Client: A tyrosine stands out on a loop of my target, the anaerobic ribonucleoside-triphosphate reductase-activating protein. I have an 84-residue minibinder designed against that site.

The target is: MNYAQIRKYDIANGPGIRSSIFVTGCKNNCPGCFNKEYQDFDFGNKWTEKETREIIEYLKDPEIEGLTLLGGEPMEHPVELREILLKIKKEVQKNIWVYSGFTYEIILKDENKFNLLKECDFLVDGLFNESLKDLKLRFRGSSNQRIIDIKKSLKENKVVLWDQTVKNNFH

The starting binder is: MKLTDEEFLKQLKETKEILEAYDPKEVIEILLRLQVIENAIVLEGGFASIKSIEGGPSNTVMNVEDLLEIINKLIRSFKREIAK

Computed backbone of the complex, before any changes:
Amino acid sequence: MNYAQIRKYDIANGPGIRSSIFVTGCKNNCPGCFNKEYQDFDFGNKWTEKETREIIEYLKDPEIEGLTLLGGEPMEHPVELREILLKIKKEVQKNIWVYSGFTYEIILKDENKFNLLKECDFLVDGLFNESLKDLKLRFRGSSNQRIIDIKKSLKENKVVLWDQTVKNNFH
Amino acid sequence: MKLTDEEFLKQLKETKEILEAYDPKEVIEILLRLQVIENAIVLEGGFASIKSIEGGPSNTVMNVEDLLEIINKLIRSFKREIAK
């Protein structure tokens, strides 16, 4: 698996301050993709144990709320990413967000993708759609995308969207 | 551009002072400073809009108070890194 970048501090791709992994590789050729270079599976650097230890160290910081997986398509690397997440989760217990062009329903039908999904807490699903672009959306580029609470959705056997009640407590 | 942890801490403290002292409509300088922390923030009508510059599919909207809280968290984190 290759990756384009690791960010220690990311405030744009999930709530609070997060660490982010931007993987490379995507079979989708969506128009208006933010980073077309990240579609190339050979772009970037090879992921090694060094990168896994780097993420673990970042997530030990009390101010870093969690981990976000994005970039190209994380669901193109379901086995490798799951193995990485299991190593991380042995040392730190923080929430994990994953972005995917595949929908929740499609992910559930692929055993390897589903196994990766089960290791995550929130899924931002759906392809970016330029005609539905909305710059006011939180943590999404277009209105067709959903923020899904994975654990609740699996428990209730239906899509349960992320609860944004923190926004309601703000004056 | 790579900054040391001390340089980042200085930028964060200066940005905090500017944000606390200014009406949000005057804070174009804050946008420029926050590019140093690898995020773009657009302030509109007393709210900050946060966009992923590096091609993430997401946007976020944040008011000034939430932005100050983020800056304070970053300051605490960089202070810990410097102390190591």

Consultant: That is the target's Tyr9, which lies against the binder's second helix, as do Ile17, Asp61 and Glu63. A binder loop and the strand after it reach target Asn13 and the stretch from Leu135 to Gly141. All structures and binding effects here are computed predictions, not measurements. Each round mutates the parent sequence, meaning the best binder so far.

Client: What's the predicted effect of serine 77 to glutamate on binding?

Consultant: Strongly negative, so the parent sequence stays. Ser77, on the second helix, hydrogen-bonds to target Tyr9 and Asp61 and rests against Glu63. With glutamate, the binder cannot be placed reliably. A longer, negative side chain probably fits badly beside those acidic residues.

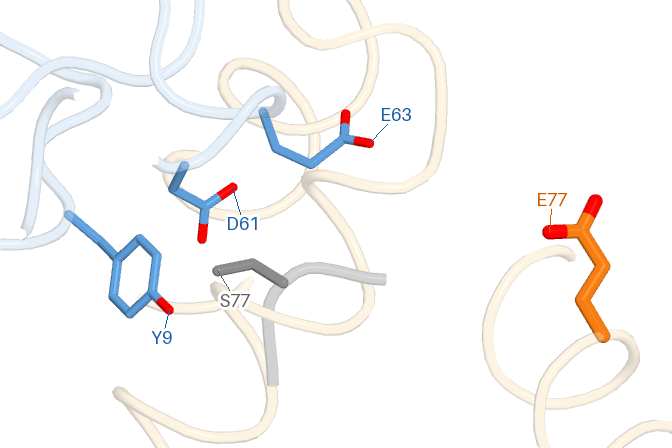
Serine 77 (gray) to glutamate (orange), overlaid on the parent's pose, with target Tyr9, Asp61 and Glu63 (blue). Each close-up shows one of several predicted models, with close polar atoms joined by dashes; the text goes by what most predictions agree on, which may be fewer bonds.

Client: Can the serine 58 to asparagine variant out-bind the parent sequence?

Consultant: Yes, by a wide predicted margin, and it becomes the parent sequence. This loop serine hydrogen-bonds to target Asn13 and the Ala12 backbone, and touches Tyr99, Phe139 and Arg140. Asparagine keeps only Asn13 and Tyr99, but the binder shifts, bringing its Val36 and Ile37 onto target Tyr9 while losing contacts such as its Pro57 backbone bond to target Gly141. The benefit may come from that new seating.

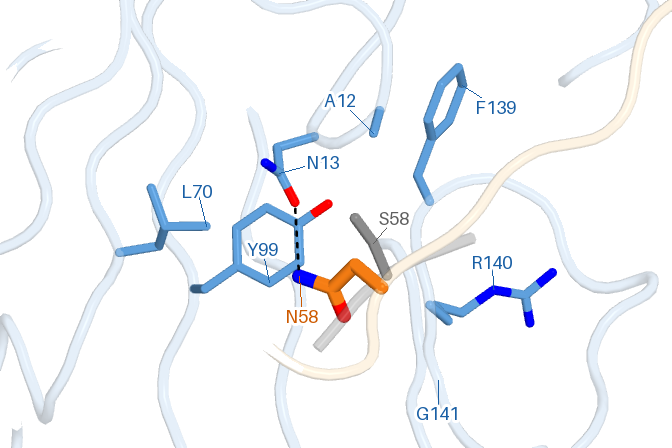
Serine 58 to asparagine, with target Ala12, Asn13, Tyr99 and Arg140.

Client: With lysine 73 to histidine, would you expect a stronger or weaker binder?

Consultant: Much weaker in the prediction, so lysine stays. From the second helix it lies along target Ile17 and Glu63, whereas the histidine variant has no dependable pose. A flexible chain with a positive tip plausibly suits that partly greasy, partly acidic surface better than a ring.

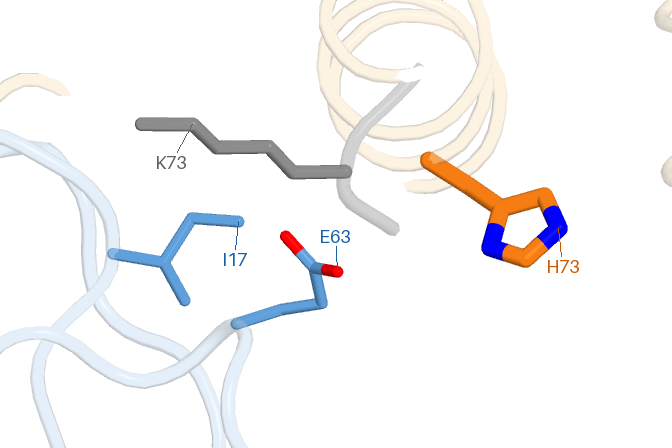
Lysine 73 to histidine, overlaid on the parent's pose, with target Ile17 and Glu63.

Client: Can you tell me whether serine 49 to tyrosine improves or worsens binding?

Consultant: It improves predicted binding and is carried forward. Ser49, on the third strand, has no lasting contact with the target, and tyrosine only grazes target Lys136. So little contact doesn't explain the gain.

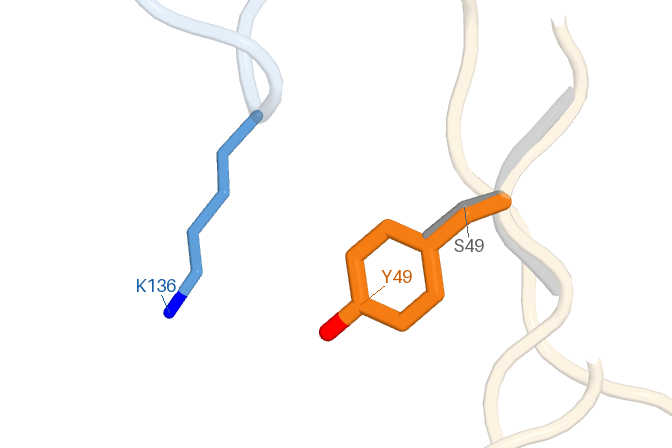
Serine 49 to tyrosine, with target Lys136.

Client: What's the computed effect of isoleucine 37 to glycine?

Consultant: Positive, and glycine joins the parent sequence. The loop isoleucine sits against target Tyr9 and Ile11, while glycine merely brushes Arg7. However, binder Leu34 takes over Tyr9 and Ile11, and binder Asn59 gains a backbone bond to target Arg140. Binder Val36 and Ile70 lose some packing, but removing the branched side chain may let the loop settle better overall.

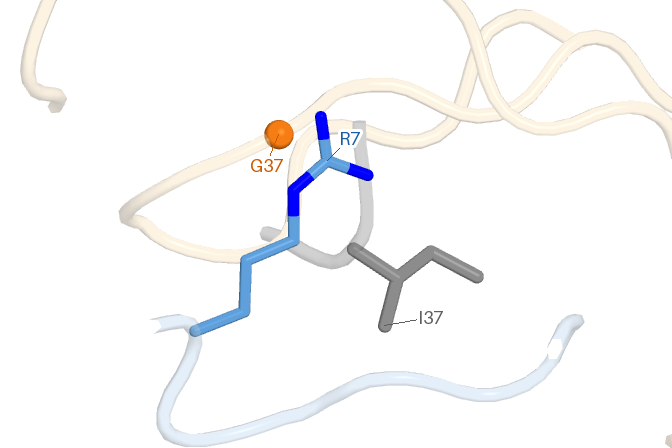
Isoleucine 37 to glycine, with the earlier binder overlaid on the new pose beside target Arg7.

Client: Can serine 52 to aspartate beat the parent sequence?

Consultant: Yes, it is predicted to, and it is kept. On the third strand, serine hydrogen-bonds to target Arg7. Aspartate makes that a salt bridge and adds a hydrogen bond to target Asn13, which apparently outweighs having the target's negative Asp10 nearby. Binder Glu54 also trades a backbone hydrogen bond with target Gln5 for one with Asn35.

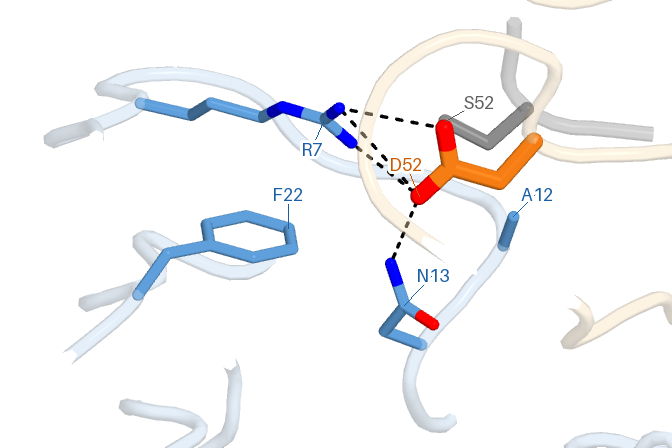
Serine 52 to aspartate, with target Arg7, Ala12, Asn13 and Phe22.

Client: Would valine 36 to isoleucine make a stronger or weaker binder?

Consultant: Neither; predicted binding is comparable, and valine stays. Both loop residues rest on target Gln5 and Arg7, so the extra carbon seems to offer little.

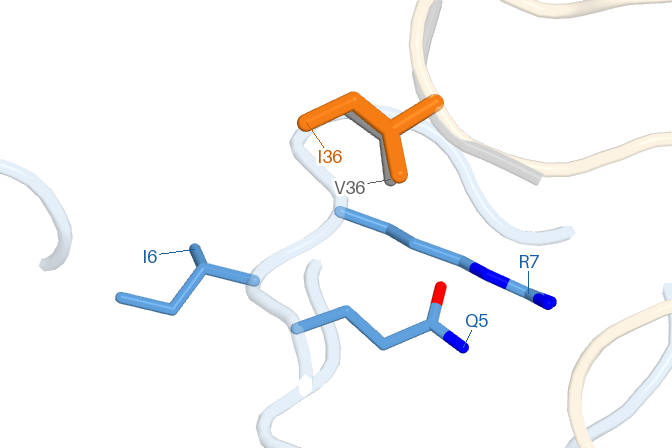
Valine 36 to isoleucine, with target Gln5, Ile6 and Arg7.

Client: Does glycine 55 to lysine improve or worsen binding?

Consultant: It worsens modelled binding, so glycine remains. Lysine keeps this loop's backbone hydrogen bond to target Asn35 and adds packing against Phe22, Asn35 and Tyr38. Yet binder Glu54 loses target Asn35, binder Asn58 loses Arg140, and binder Leu34 loses Tyr9. Making room for a long side chain probably disturbs the surrounding fit.

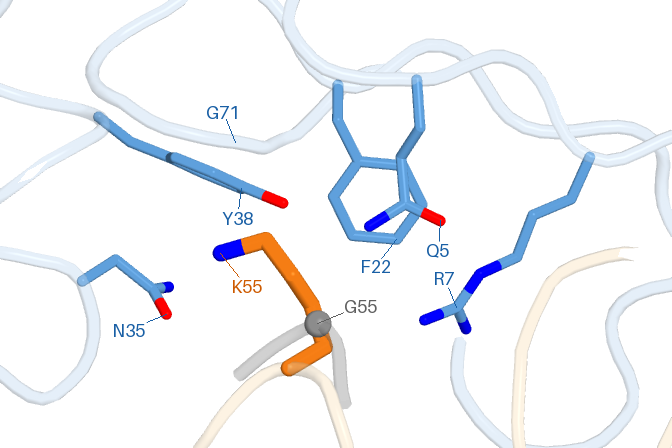
Glycine 55 to lysine, with target Phe22, Asn35 and Tyr38.

Client: What's the predicted effect of asparagine 59 to serine?

Consultant: Neutral, leaving the parent sequence unchanged. From the fourth strand, the asparagine side chain hydrogen-bonds to the target backbone at Asp134, Leu135, Leu137 and Arg140. Serine reaches only Leu135, but the backbone pairing with target Phe139 and Arg140 survives, and binder Asn58 gains a bond to target Gly141. That may be enough to compensate.

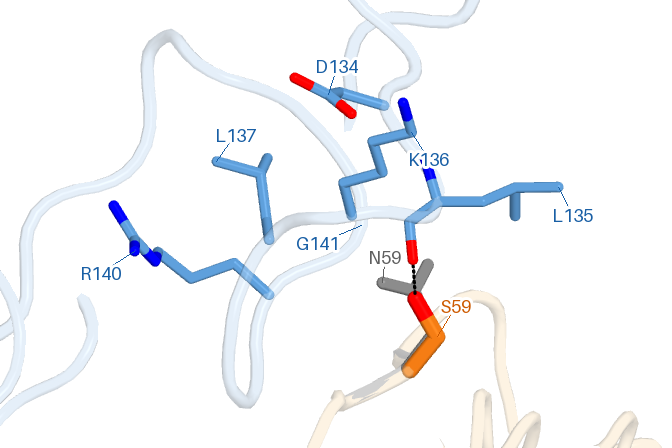
Asparagine 59 to serine, with target Asp134, Leu135, Leu137 and Arg140.

Client: Can a variant with asparagine 39 to valine, asparagine 59 to methionine and lysine 73 to valine out-bind the parent sequence?

Consultant: No, it is predicted to fall short, and none is kept. Val39, on the second strand, turns a glancing contact with target Ile11 into packing, and Val73 still meets target Ile17 and Glu63. Met59 retains the backbone pairing but gives up the side-chain hydrogen bonds, while binder Leu34 leaves target Tyr9 and Ile11. Either loss could matter, and no single mutation can be blamed.

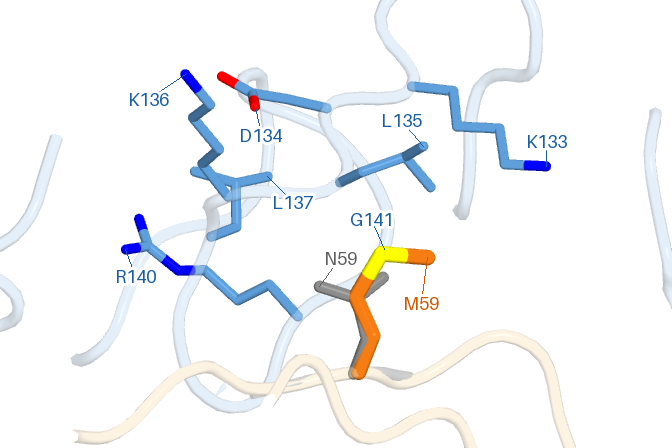
Asparagine 59 to methionine, with target Asp134, Leu135, Leu137 and Arg140.

Client: Take leucine 32 to arginine, phenylalanine 78 to glutamine and arginine 80 to lysine together. Stronger or weaker?

Consultant: Far weaker, as computed, so the parent sequence stands. On the first strand, Arg32 loses leucine's faint contact with target Ile11. On the second helix, Gln78 replaces packing against target Tyr9 with hydrogen bonds. Lys80 loses arginine's salt bridges to target Asp61 and Glu63 and hardly reaches Pro62, despite keeping the charge. Those bridges and the Tyr9 packing are plausible costs, though this round cannot separate them.

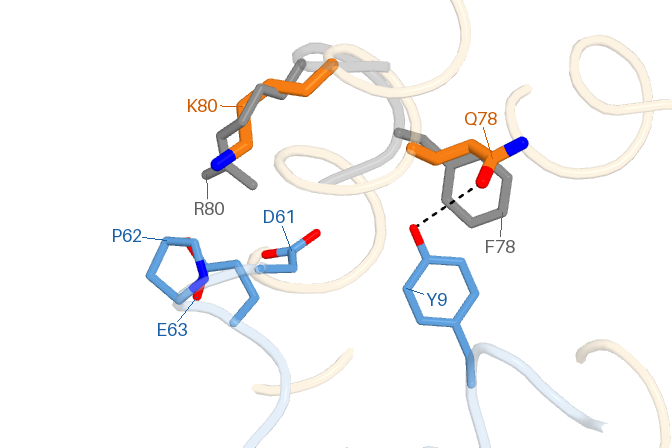
Arginine 80 to lysine and phenylalanine 78 to glutamine, with target Tyr9, Asp61, Pro62 and Glu63.

Client: Does phenylalanine 78 to tyrosine help or hurt binding?

Consultant: Neither; it looks neutral in the prediction and isn't adopted. Either ring lies against target Tyr9, and the added hydroxyl finds no hydrogen-bond partner on the target.

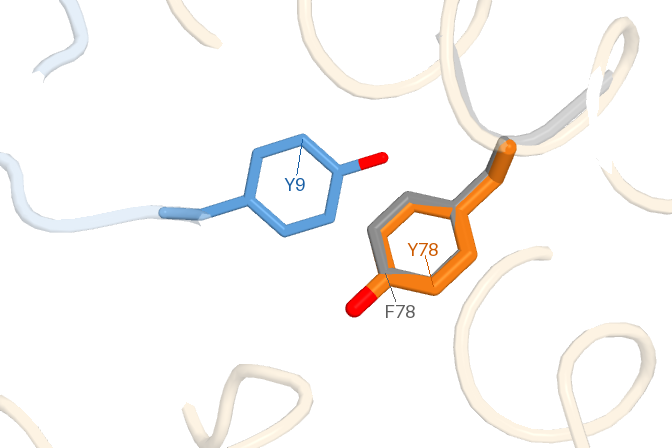
Phenylalanine 78 to tyrosine, with target Tyr9.

Client: What's the expected effect of combining valine 36 to methionine, aspartate 52 to glutamate and glycine 55 to methionine?

Consultant: Strongly negative, and all are dropped. Met36 gives up valine's packing against target Gln5 and Arg7, only skimming Gln5. Glu52 preserves the links to target Arg7 and Asn13, but Met55 loses the backbone hydrogen bond to target Asn35. Bulk at binder position 55 is a suspect, given the lysine result, although the other mutations may contribute.

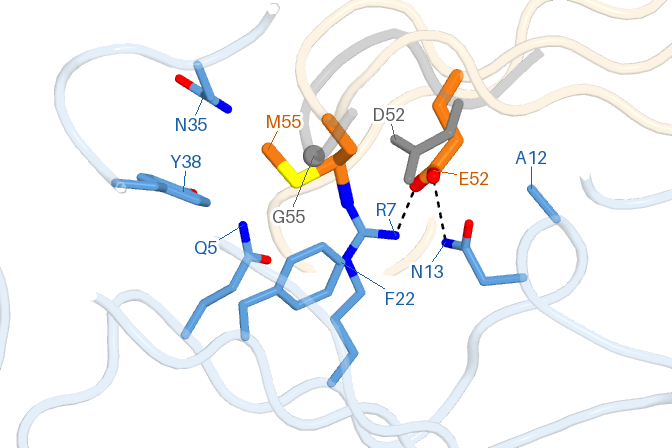
Aspartate 52 to glutamate and glycine 55 to methionine, with target Arg7, Asn13, Asn35 and Tyr38.

Client: Can asparagine 63 to phenylalanine out-bind the parent sequence?

Consultant: No, the prediction is a tie, so asparagine stays. It has no stable target contact from its place on the fourth strand, and phenylalanine scarcely reaches target Asn169. The position seems peripheral.

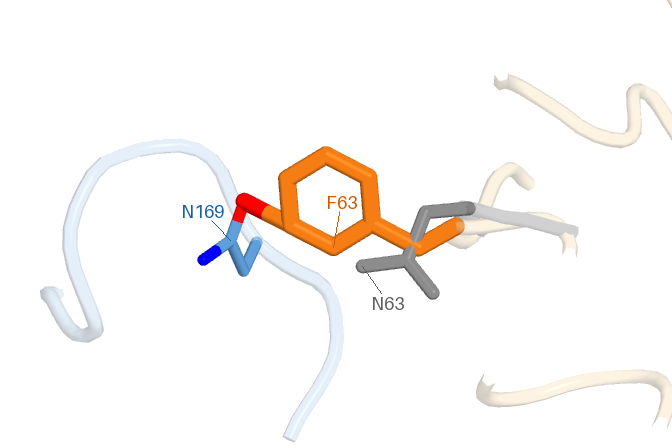
Asparagine 63 to phenylalanine, with target Asn169.

Client: Would you call proline 57 to glycine stronger or weaker?

Consultant: Neither; modelled binding is much as before, and proline is retained. Its ring nestles against target Phe34 and Phe128, whereas glycine just brushes Phe34. Binder Asn58 and Asn59 also lose contacts with target Arg140. The contacts don't explain why this costs so little.

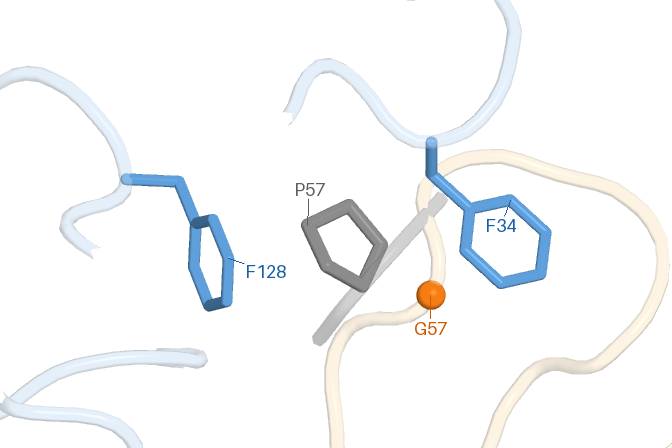
Proline 57 to glycine, with target Phe34 and Phe128.

Client: Does arginine 76 to asparagine improve or worsen binding?

Consultant: Neither, by the prediction, so arginine stays. Asparagine still leans on target Glu63 from the second helix but loses the salt bridge. That bridge may be dispensable because binder Arg80 also pairs with Glu63.

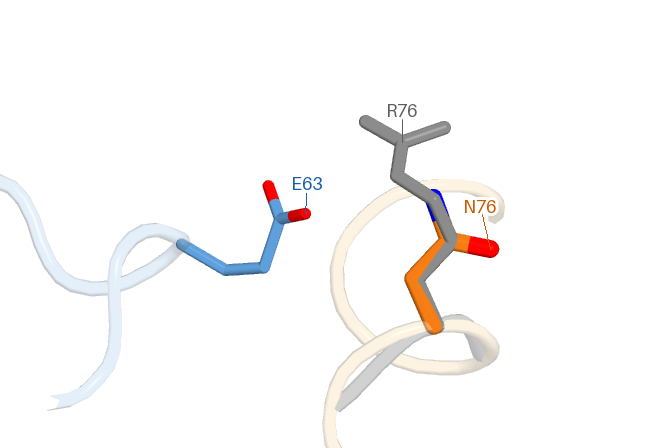
Arginine 76 to asparagine, with target Glu63.

Client: What's the predicted effect of phenylalanine 8 to leucine, glycine 56 to serine and phenylalanine 78 to valine together?

Consultant: Positive, and all three enter the parent sequence. Leu8, on the first helix, meets target Tyr9, where phenylalanine has no consistent contact. In the loop, Gly56 only grazes target Phe34 and Asn35, while serine hydrogen-bonds to Asn13. Val78 keeps the Tyr9 packing with less bulk. A better fit around Tyr9, the new hydrogen bond, or both could be responsible.

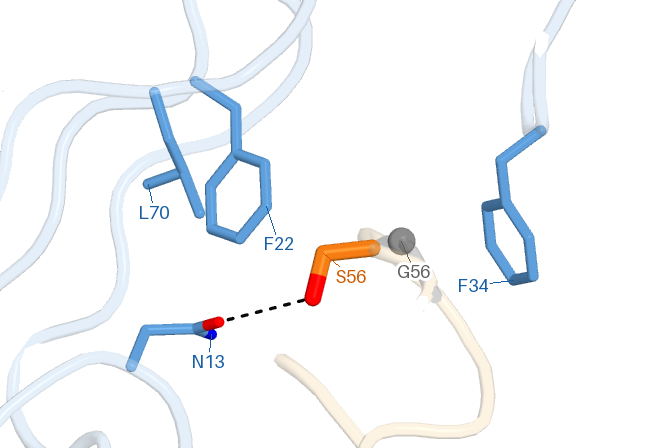
Glycine 56 to serine, with target Asn13, Phe22, Phe34 and Leu70.

Client: Can asparagine 58 to glycine, isoleucine 70 to glycine and lysine 73 to arginine together beat the parent sequence?

Consultant: No, predicted binding falls short, so they are left out. Gly58 loses the hydrogen bond to target Asn13 and the packing against Tyr99. Gly70 has little of isoleucine's contact with target Ile17, and Arg73 leaves Ile17 for target Phe170 while keeping Glu63. The new Phe170 contacts apparently don't repay the losses, and glycine may also loosen the second helix, but the individual effects are unresolved.

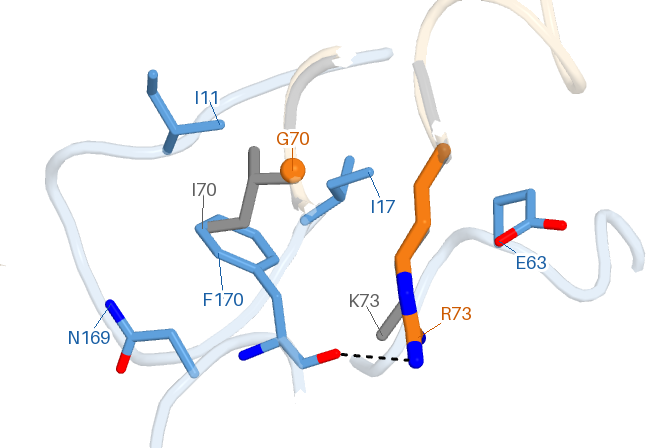
Lysine 73 to arginine and isoleucine 70 to glycine, with target Ile17, Glu63 and Phe170.

Client: Which design comes out best overall?

Consultant: The one carrying Leu8, Gly37, Tyr49, Asp52, Ser56, Asn58 and Val78. It is predicted to bind far better than the start, with a confidently modelled interface.

Its sequence is: MKLTDEELLKQLKETKEILEAYDPKEVIEILLRLQVGENAIVLEGGFAYIKDIEGSPNNTVMNVEDLLEIINKLIRSVKREIAK

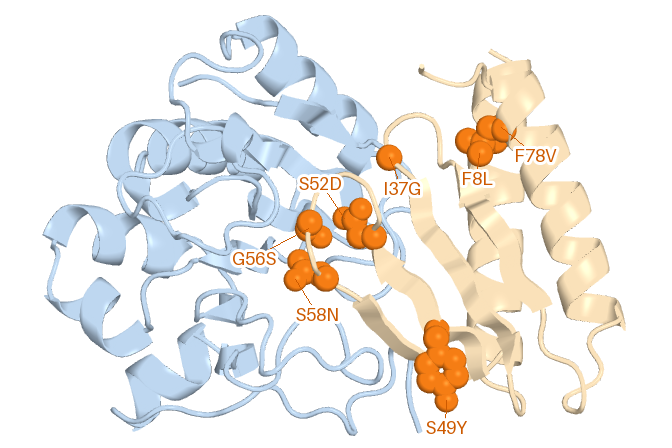
The final complex, with the target pale blue, the binder pale orange and side chains that differ from the start as orange spheres.

Client: So what does this target want from a binder?

Consultant: The predictions favor nonpolar side chains around target Tyr9, Ile11 and Ile17, supplied here by binder Leu8, Leu34, Ile50, Ile70, Leu74 and Val78. Beside the target's acidic Asp61 and Glu63, they favor a helix bearing a small hydrogen-bonding Ser77, flanked by the long, positive Lys73 and Arg80.

On the polar side, they favor binder Asp52 opposite target Arg7, with Asp52, Ser56 and Asn58 hydrogen-bonding to target Asn13. Binder position 59 pairs its backbone with target Phe139 and Arg140, and accepts asparagine or serine. Glycine suits binder positions 37 and 55, and tyrosine helps at 49 for unclear reasons.

In the binder, the predictions argue against glutamate at 77, histidine at 73 and long side chains at 55. Less certainly, since those mutations come in groups, they discourage a polar residue at 78, lysine at 80 and glycine at 58 or 70.